The target was a PqqD family protein from Lactobacillus: MNFNSKLIKNPMYKIRSFNDQKYLFSSTKAYKINQTAAFVWDELSKSPTYDKLYTALIEEYKNTDQKILRDDLEALINTYIKIGAVMALGD

The starting nanobody, numbered sequentially along the chain: DVQLVESGGGLVHPGGSLRLSCAASGRTSSYNEYGWFRQAPGKDREFVAAIRWSGGSTYYADSVQGRFTISRDNDKNSVYLQMNSLKPEDTAVYYCAAIRERYEGKQLILEFYWGRGTQVTVSS

Folding the sequences together gives this model.
Amino acid sequence: MNFNSKLIKNPMYKIRSFNDQKYLFSSTKAYKINQTAAFVWDELSKSPTYDKLYTALIEEYKNTDQKILRDDLEALINTYIKIGAVMALGD
Amino acid sequence: DVQLVESGGGLVHPGGSLRLSCAASGRTSSYNEYGWFRQAPGKDREFVAAIRWSGGSTYYADSVQGRFTISRDNDKNSVYLQMNSLKPEDTAVYYCAAIRERYEGKQLILEFYWGRGTQVTVSS
């Protein structure tokens, strides 16, 4: 994992509501997201490095164990890369 | 897998009504929900209405609540969208969707199969 790579959103992915729940939509699939995932998606609009994204997450969720936030963020970003929603530049 | 054929689009004046139909065939039992989405030129495709196949619960986008009604006929494997009080902003291609829920671990994923679409134009 390259903590200095910039993380770029795929513009084909958008947050939409469906059946009163939030999803991250591609053209053929939608992925259910929680409040934390939506926060991270909004922060990705700044094309941050992983370290900047993690810093923003711990400032937003100060009452949550930092190990839990780190593990959740890593899993979330790996998922976004796997599904094509995010690309890491500088790999 | 599933085939979806939309019909019922056309040109109407503001305040008019249209009824869209979506006939589903093939492996229809694999899908949890059917719905309607629409796409205006230069805009993203957006949710309009959905109906769960089991139980018949319905959901609507805020912009169409109270004007549009989704319904189904299980014997004909068909889904309908009754559109009343149509406005120029309702102009779009309307797509029927078959929606399957799938999990990868704890992640809920919706998989969409789209029809070809039917044009609705609301104009004077």

All structures and binding outcomes here came from computation, and none was measured.

Ile109Val + Leu110Met + Phe112Val was predicted to weaken binding greatly relative to the starting design, the first baseline. In the binder's original CDR3, Ile109 lay against target Lys29 and Tyr31, Leu110 against Phe18, Tyr23 and Ala30, and Phe112 against Phe25 and residues 28 to 30. The design could not be placed reliably, perhaps because smaller or more flexible side chains fitted this largely aromatic surface poorly.

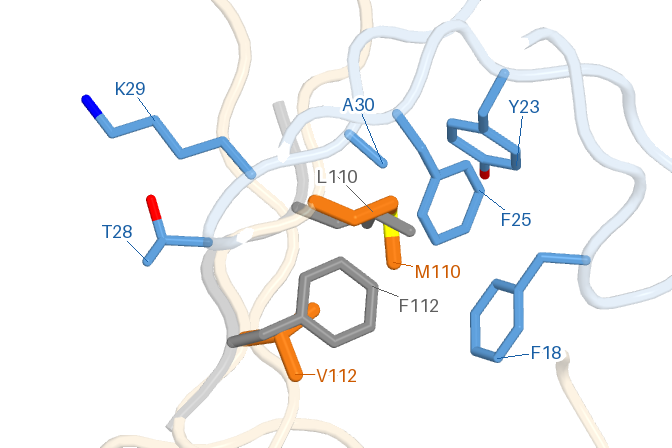
Leu110Met + Phe112Val overlaid on the earlier pose near target Phe18, Tyr23 and Phe25, with old side chains gray, new ones orange and target residues blue. These views use one predicted model apiece and draw its polar contacts as dashes; the text goes by what most predictions agree on, which may be fewer bonds.

Here Ser54Ile + Ile109Leu + Leu110Ser sharply lowered predicted binding, and no dependable pose emerged. Binder Ser54, in CDR2, had made no lasting contact. The likelier cause was position 110, where a small polar serine could hardly replace leucine against the target's aromatic rings.

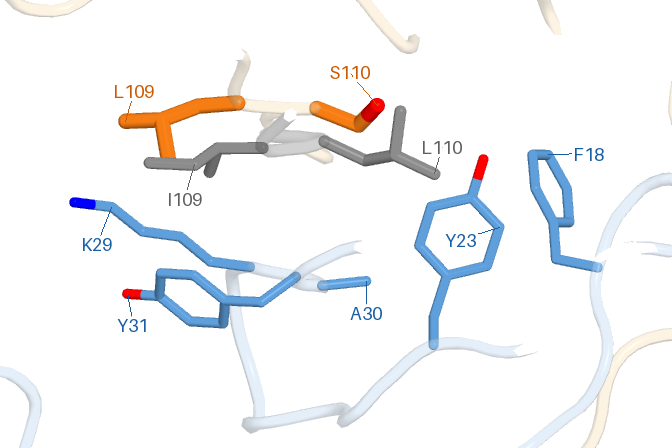
Leu110Ser + Ile109Leu overlaid on the earlier pose near target Phe18, Tyr23 and Tyr31.

According to the prediction, Gln107Leu + Ile109Thr made the binder worse at holding the target. Both original CDR3 residues had touched target Tyr31, and Gln107 had hydrogen-bonded to the backbone of target Lys32. Leucine cannot make that side-chain bond and threonine offers less nonpolar surface, but the pose was too uncertain to show which mattered.

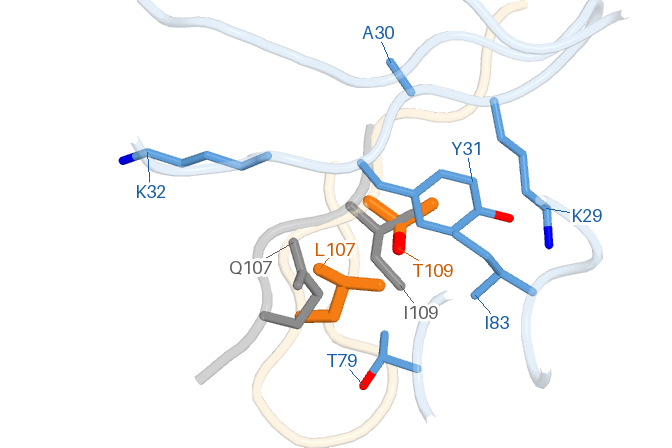
Ile109Thr + Gln107Leu near target Lys29, Tyr31 and Lys32.

Glu33Ala + Gly55Ser + Gln107Leu weakened modelled binding severely and left the pose unresolved. Binder Glu33, in CDR1, had only grazed target Phe18 and Asn19, and Gly55, in CDR2, had no regular partner. These contacts and the bond from Gln107 did not readily explain so large a drop.

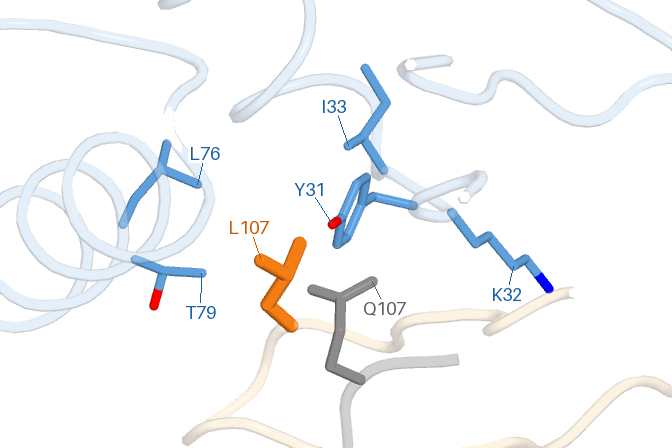
Gln107Leu near target Tyr31, Lys32 and Thr79.

Here Glu33Met + Glu111Asp lowered predicted binding by a wide margin, again without a credible pose. Binder Glu111, in CDR3, had rested against target Lys29. Aspartate kept the charge with less reach, while methionine removed the polar group near target Asn19, and either could have contributed.

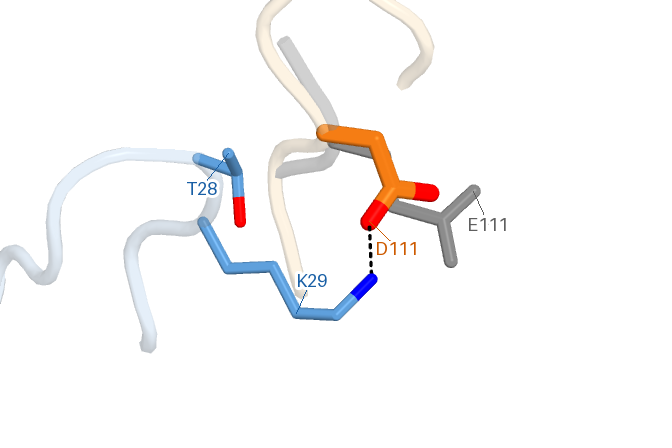
Glu111Asp near target Thr28 and Lys29.

According to the prediction, Glu33Gln + Ser57Arg + Glu111His made the binder better at holding the target, and this design became the baseline. Gln33 settled against target Phe18 and hydrogen-bonded to Asn19, where glutamate had made only glancing contact. In CDR2, Arg57 formed a salt bridge with target Asp20 that serine could not, and binder Tyr59 also reached Asp20. His111 kept the contact with target Lys29. A neutral amide and a positive charge plausibly suited this acidic target loop, though no swap was tested alone.

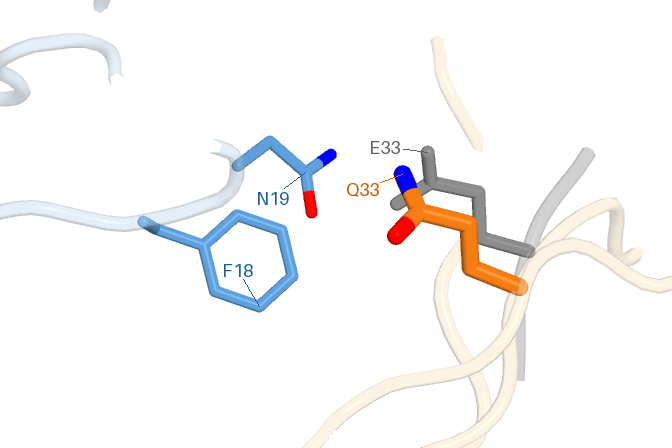
Glu33Gln near target Phe18 and Asn19.

Leu108Met + Leu110Trp was expected to weaken binding greatly. The two CDR3 leucines had made backbone-to-backbone hydrogen bonds with target Lys32 and Ala30 respectively, like one strand pairing with another. No trustworthy pose remained, possibly because tryptophan was too bulky to sit beside target Phe18 and Tyr23 with that pairing intact.

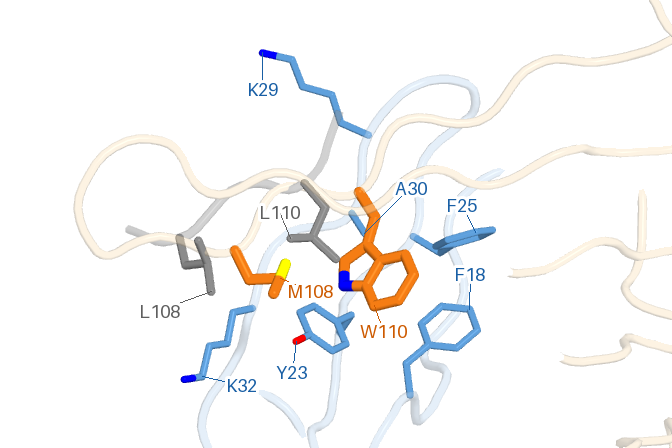
Leu110Trp + Leu108Met near target Phe18, Tyr23, Ala30 and Lys32.

Here Gln33Ala + Arg52Lys lowered computed binding steeply, and the binder's position became uncertain. Alanine could not supply Gln33's hydrogen bond to target Asn19 and offered little surface to Phe18. Binder Arg52, in CDR2, had only brushed Asn19, so suspicion fell more on position 33.

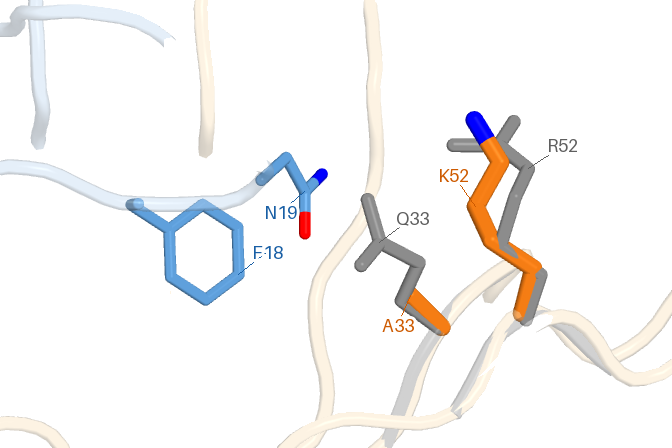
Gln33Ala + Arg52Lys overlaid on the earlier pose near target Phe18 and Asn19.

According to the prediction, Gln107Ser + Leu110Ile made the binder much worse at holding the target, with no reliable pose. Serine was probably too short to reach target Tyr31 and Lys32 as glutamine had. Isoleucine matches leucine in size but branches nearer the backbone, so shape may have mattered at position 110.

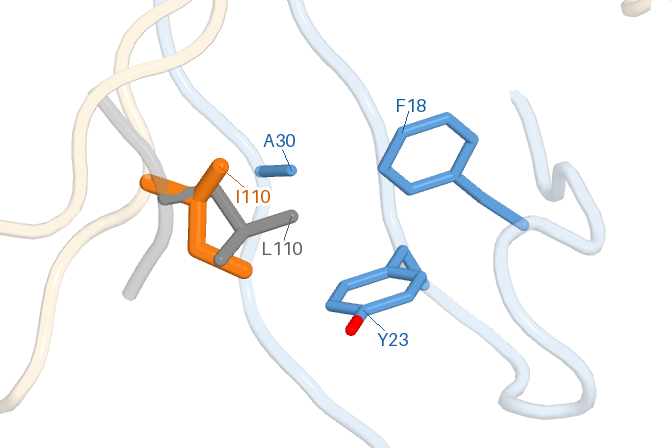
Leu110Ile near target Phe18, Tyr23 and Ala30.

Ser30Ile + Arg102Glu strengthened predicted binding and was carried forward into the baseline. Neither binder position, in CDR1 and CDR3 respectively, held a consistent contact before or after, although binder Phe112 gained target Phe18 and lost Lys29. Arg102 had been near Lys29 in the starting design, so the charge reversal may have eased repulsion, but direct contacts did not explain the gain.

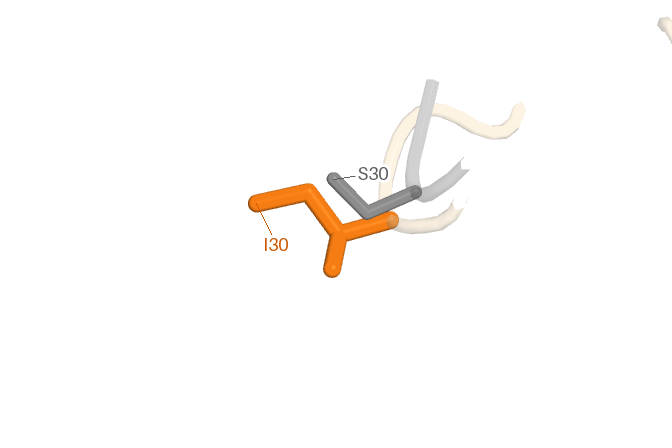
Ser30Ile, with no target residue close enough to be drawn.

Here Arg52His + Phe112Pro lowered predicted binding drastically. His52 skimmed target Asn19 just as arginine had. Pro112, however, lost the contacts with target Phe18 and Phe25 and the backbone hydrogen bond with Thr28, and only grazed Thr28 and Lys29. Proline has neither an aromatic ring nor a backbone NH, making it the probable cause.

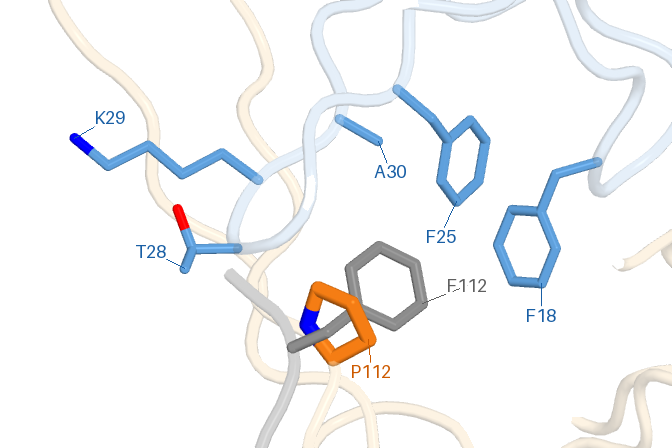
Phe112Pro near target Phe18, Phe25 and Thr28.

According to the prediction, Arg57Ser + Glu102Tyr + Gln107Leu made the binder worse at holding the target. Ser57 gave up what had become a faint contact with target Asp20, and Tyr102 only brushed Lys29. Leu107 touched target Tyr31 and Thr79 but lost the bond to Lys32. Binder Asp44 gained a salt bridge with target Arg16 and His111 reached Thr28, while Phe112 left Phe18. Removing charges that complemented the target may have outweighed the new contacts.

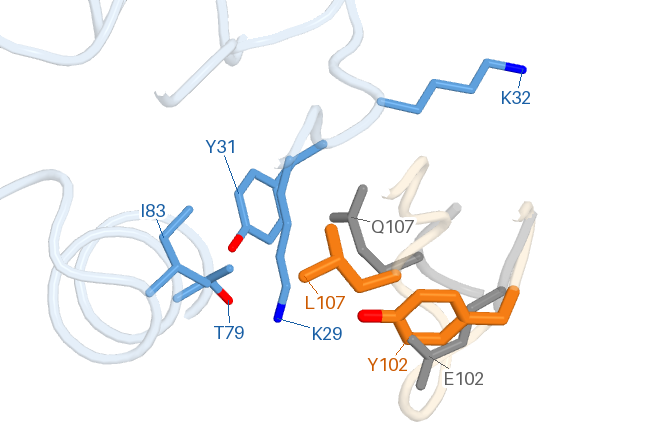
Gln107Leu + Glu102Tyr near target Lys29, Tyr31 and Thr79.

Gly55Ser + Gln107Leu strengthened modelled binding, giving a new baseline. Ser55 stayed out of regular contact, and Leu107 lay against target Tyr31 without the hydrogen bond to Lys32, so that bond appeared dispensable here. Binder Asp44 gained the salt bridge with target Arg16, and Phe112 regained Lys29. Leucine suits an aromatic neighbour, but it had also appeared in losing designs. This same pair had fared badly alongside Glu33Ala on the starting sequence, so its value apparently depended on the rest of the binder.

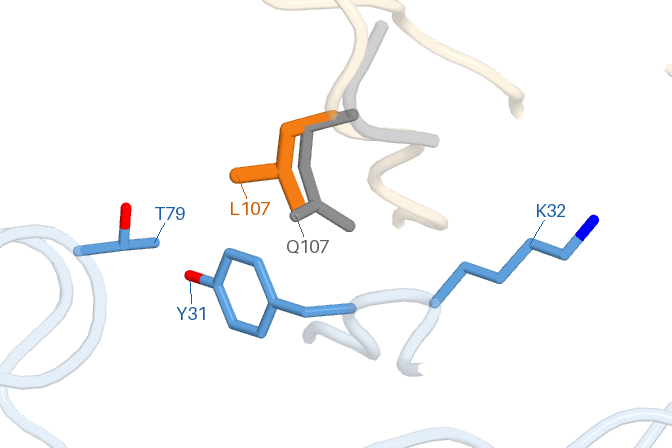
Gln107Leu near target Tyr31, Lys32 and Thr79.

Here Ile109Thr + His111Asp lowered expected binding heavily. Thr109 still touched target Lys29 and Tyr31, and both Asp111 and binder Glu104 formed new salt bridges with Lys29, while binder Arg45 lost a backbone hydrogen bond to target Arg16. Exposed salt bridges often add little, and these may not have repaid the loss of isoleucine's nonpolar surface.

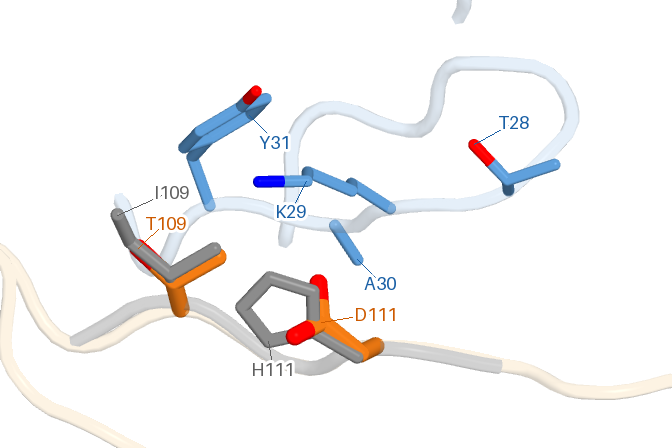
Ile109Thr + His111Asp near target Lys29 and Tyr31.

According to the prediction, Glu104Phe + Leu110Ile + Phe112Glu made the binder far worse at holding the target, and no convincing complex formed. The swaps removed the CDR3 salt bridge from Glu104 to target Lys82, reshaped position 110, and put a charge where Phe112 had met target Phe18 and Phe25. Any of these could have hurt.

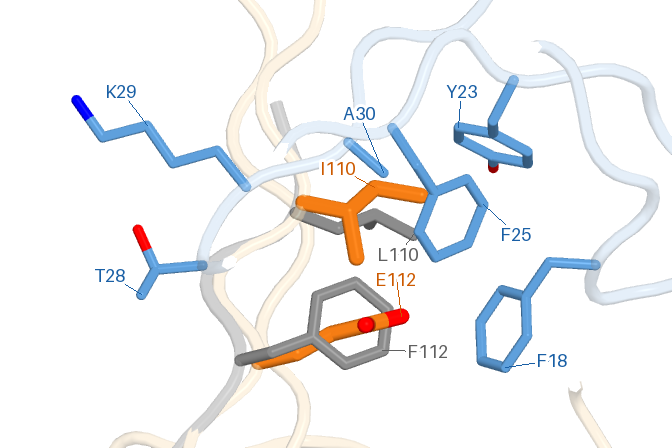
Phe112Glu + Leu110Ile overlaid on the earlier pose near target Phe18, Tyr23 and Phe25.

Tyr59Asn + Leu110Val + Phe112Gln greatly weakened predicted binding and left the pose in doubt. Binder Tyr59 had rested on target Asn19. The smaller valine and polar glutamine probably covered the aromatic patch poorly, so even an uncharged replacement for Phe112 did not help in this combination.

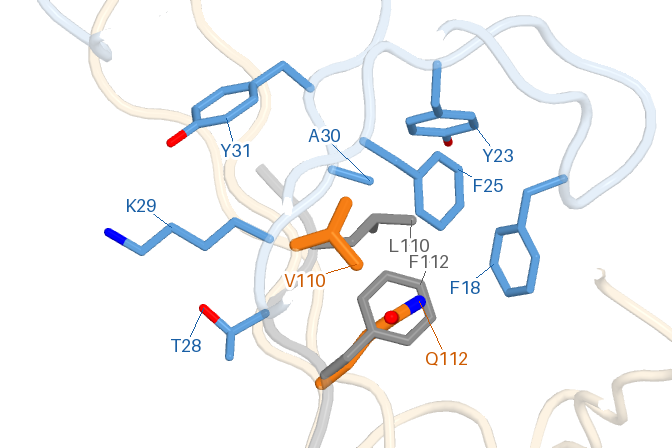
Phe112Gln + Leu110Val overlaid on the earlier pose near target Phe18, Tyr23 and Phe25.

Here Tyr59Asn + Leu110Phe sharply lowered computed binding, with no settled pose. Asparagine offered target Asn19 less surface than tyrosine. Phenylalanine kept position 110 hydrophobic, but its rigid ring may not have fitted where leucine had met target Phe18, Tyr23 and Ala30.

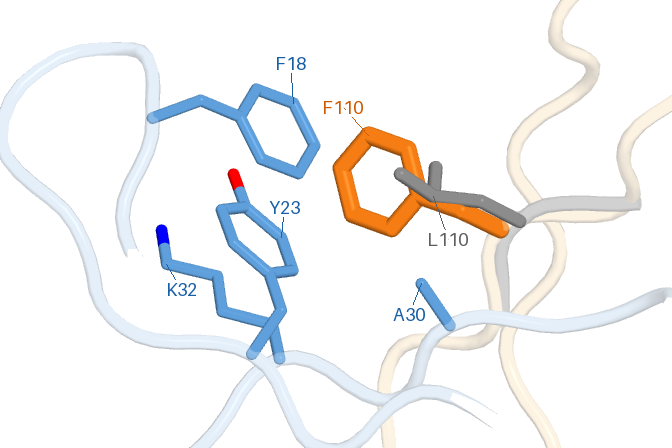
Leu110Phe near target Phe18, Tyr23 and Ala30.

According to the prediction, Arg52Glu + Tyr59Thr made the binder worse at holding the target. Thr59 kept contact with target Asn19 and added a hydrogen bond to it, while Glu52 lost arginine's light touch there. A negative charge near the loop bearing target Asp20, or the missing tyrosine ring, may have cost more than the bond returned.

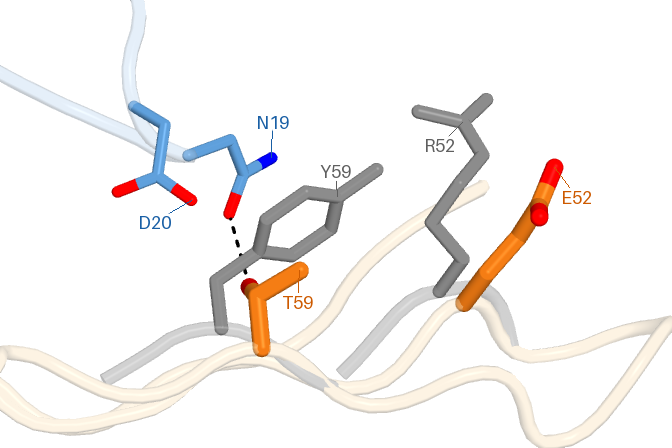
Tyr59Thr + Arg52Glu near target Asn19 and Asp20.

Arg57Ile + Tyr59Asn was predicted to weaken binding. Ile57 lost the marginal contact with target Asp20 and the charge that complemented it, while Asn59 still touched Asn19. Because this design kept its pose with Asn59, the larger losses in the other Tyr59Asn designs probably owed more to their CDR3 swaps.

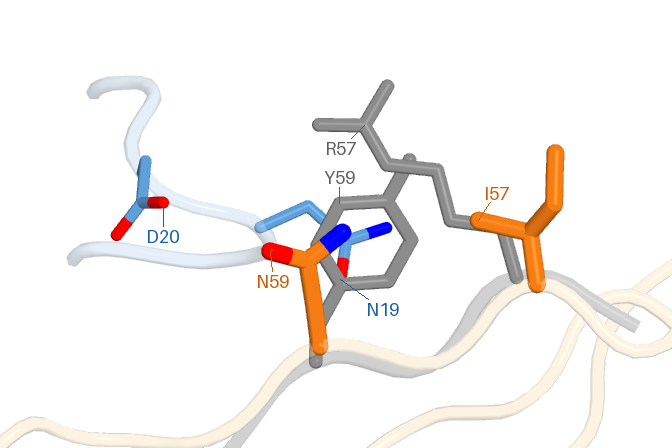
Tyr59Asn + Arg57Ile near target Asn19 and Asp20.

The best design overall carried Ser30Ile + Glu33Gln + Gly55Ser + Ser57Arg + Arg102Glu + Gln107Leu + Glu111His. It was predicted to bind far better than the start, with a confidently modelled interface.

Its sequence was: DVQLVESGGGLVHPGGSLRLSCAASGRTSIYNQYGWFRQAPGKDREFVAAIRWSSGRTYYADSVQGRFTISRDNDKNSVYLQMNSLKPEDTAVYYCAAIREEYEGKLLILHFYWGRGTQVTVSS

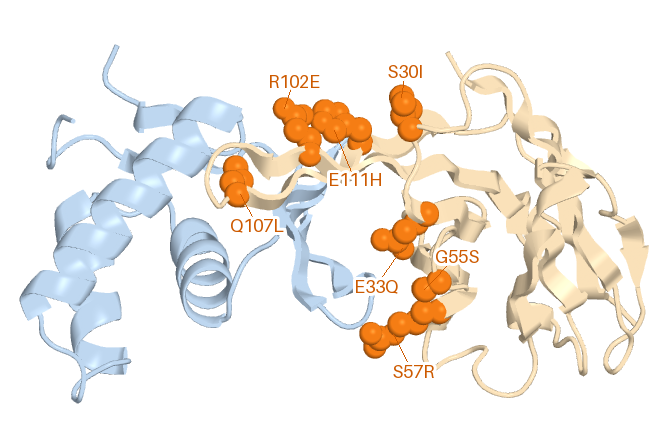
The whole final complex, with the target pale blue, the binder pale orange and side chains differing from the start as orange spheres.

The predictions favored a binder whose CDR3 paired backbones with target Thr28, Ala30 and Lys32 and covered the neighbouring aromatic residues. That meant leucine at 110 against target Phe18 and Tyr23, phenylalanine at 112 against Phe18 and Phe25, and Ile109 beside Tyr31, where Leu107 was also accommodated. Every design that replaced 109, 110 or 112 fared worse, even with similar side chains, although each carried other swaps too. Binder Phe37, Phe47, Ala50 and Ile99 completed the nonpolar surroundings of target Phe18.

At the edges, the predictions favored glutamine at 33 and tyrosine at 59 for target Asn19, arginine at 57 near Asp20, and acidic residues at 44 and 104 facing Lys14, Arg16 and Lys82. They argued against alanine at 33, aspartate at 111, proline or polar residues at 112, and trading well-fitted nonpolar contacts for an extra hydrogen bond or salt bridge.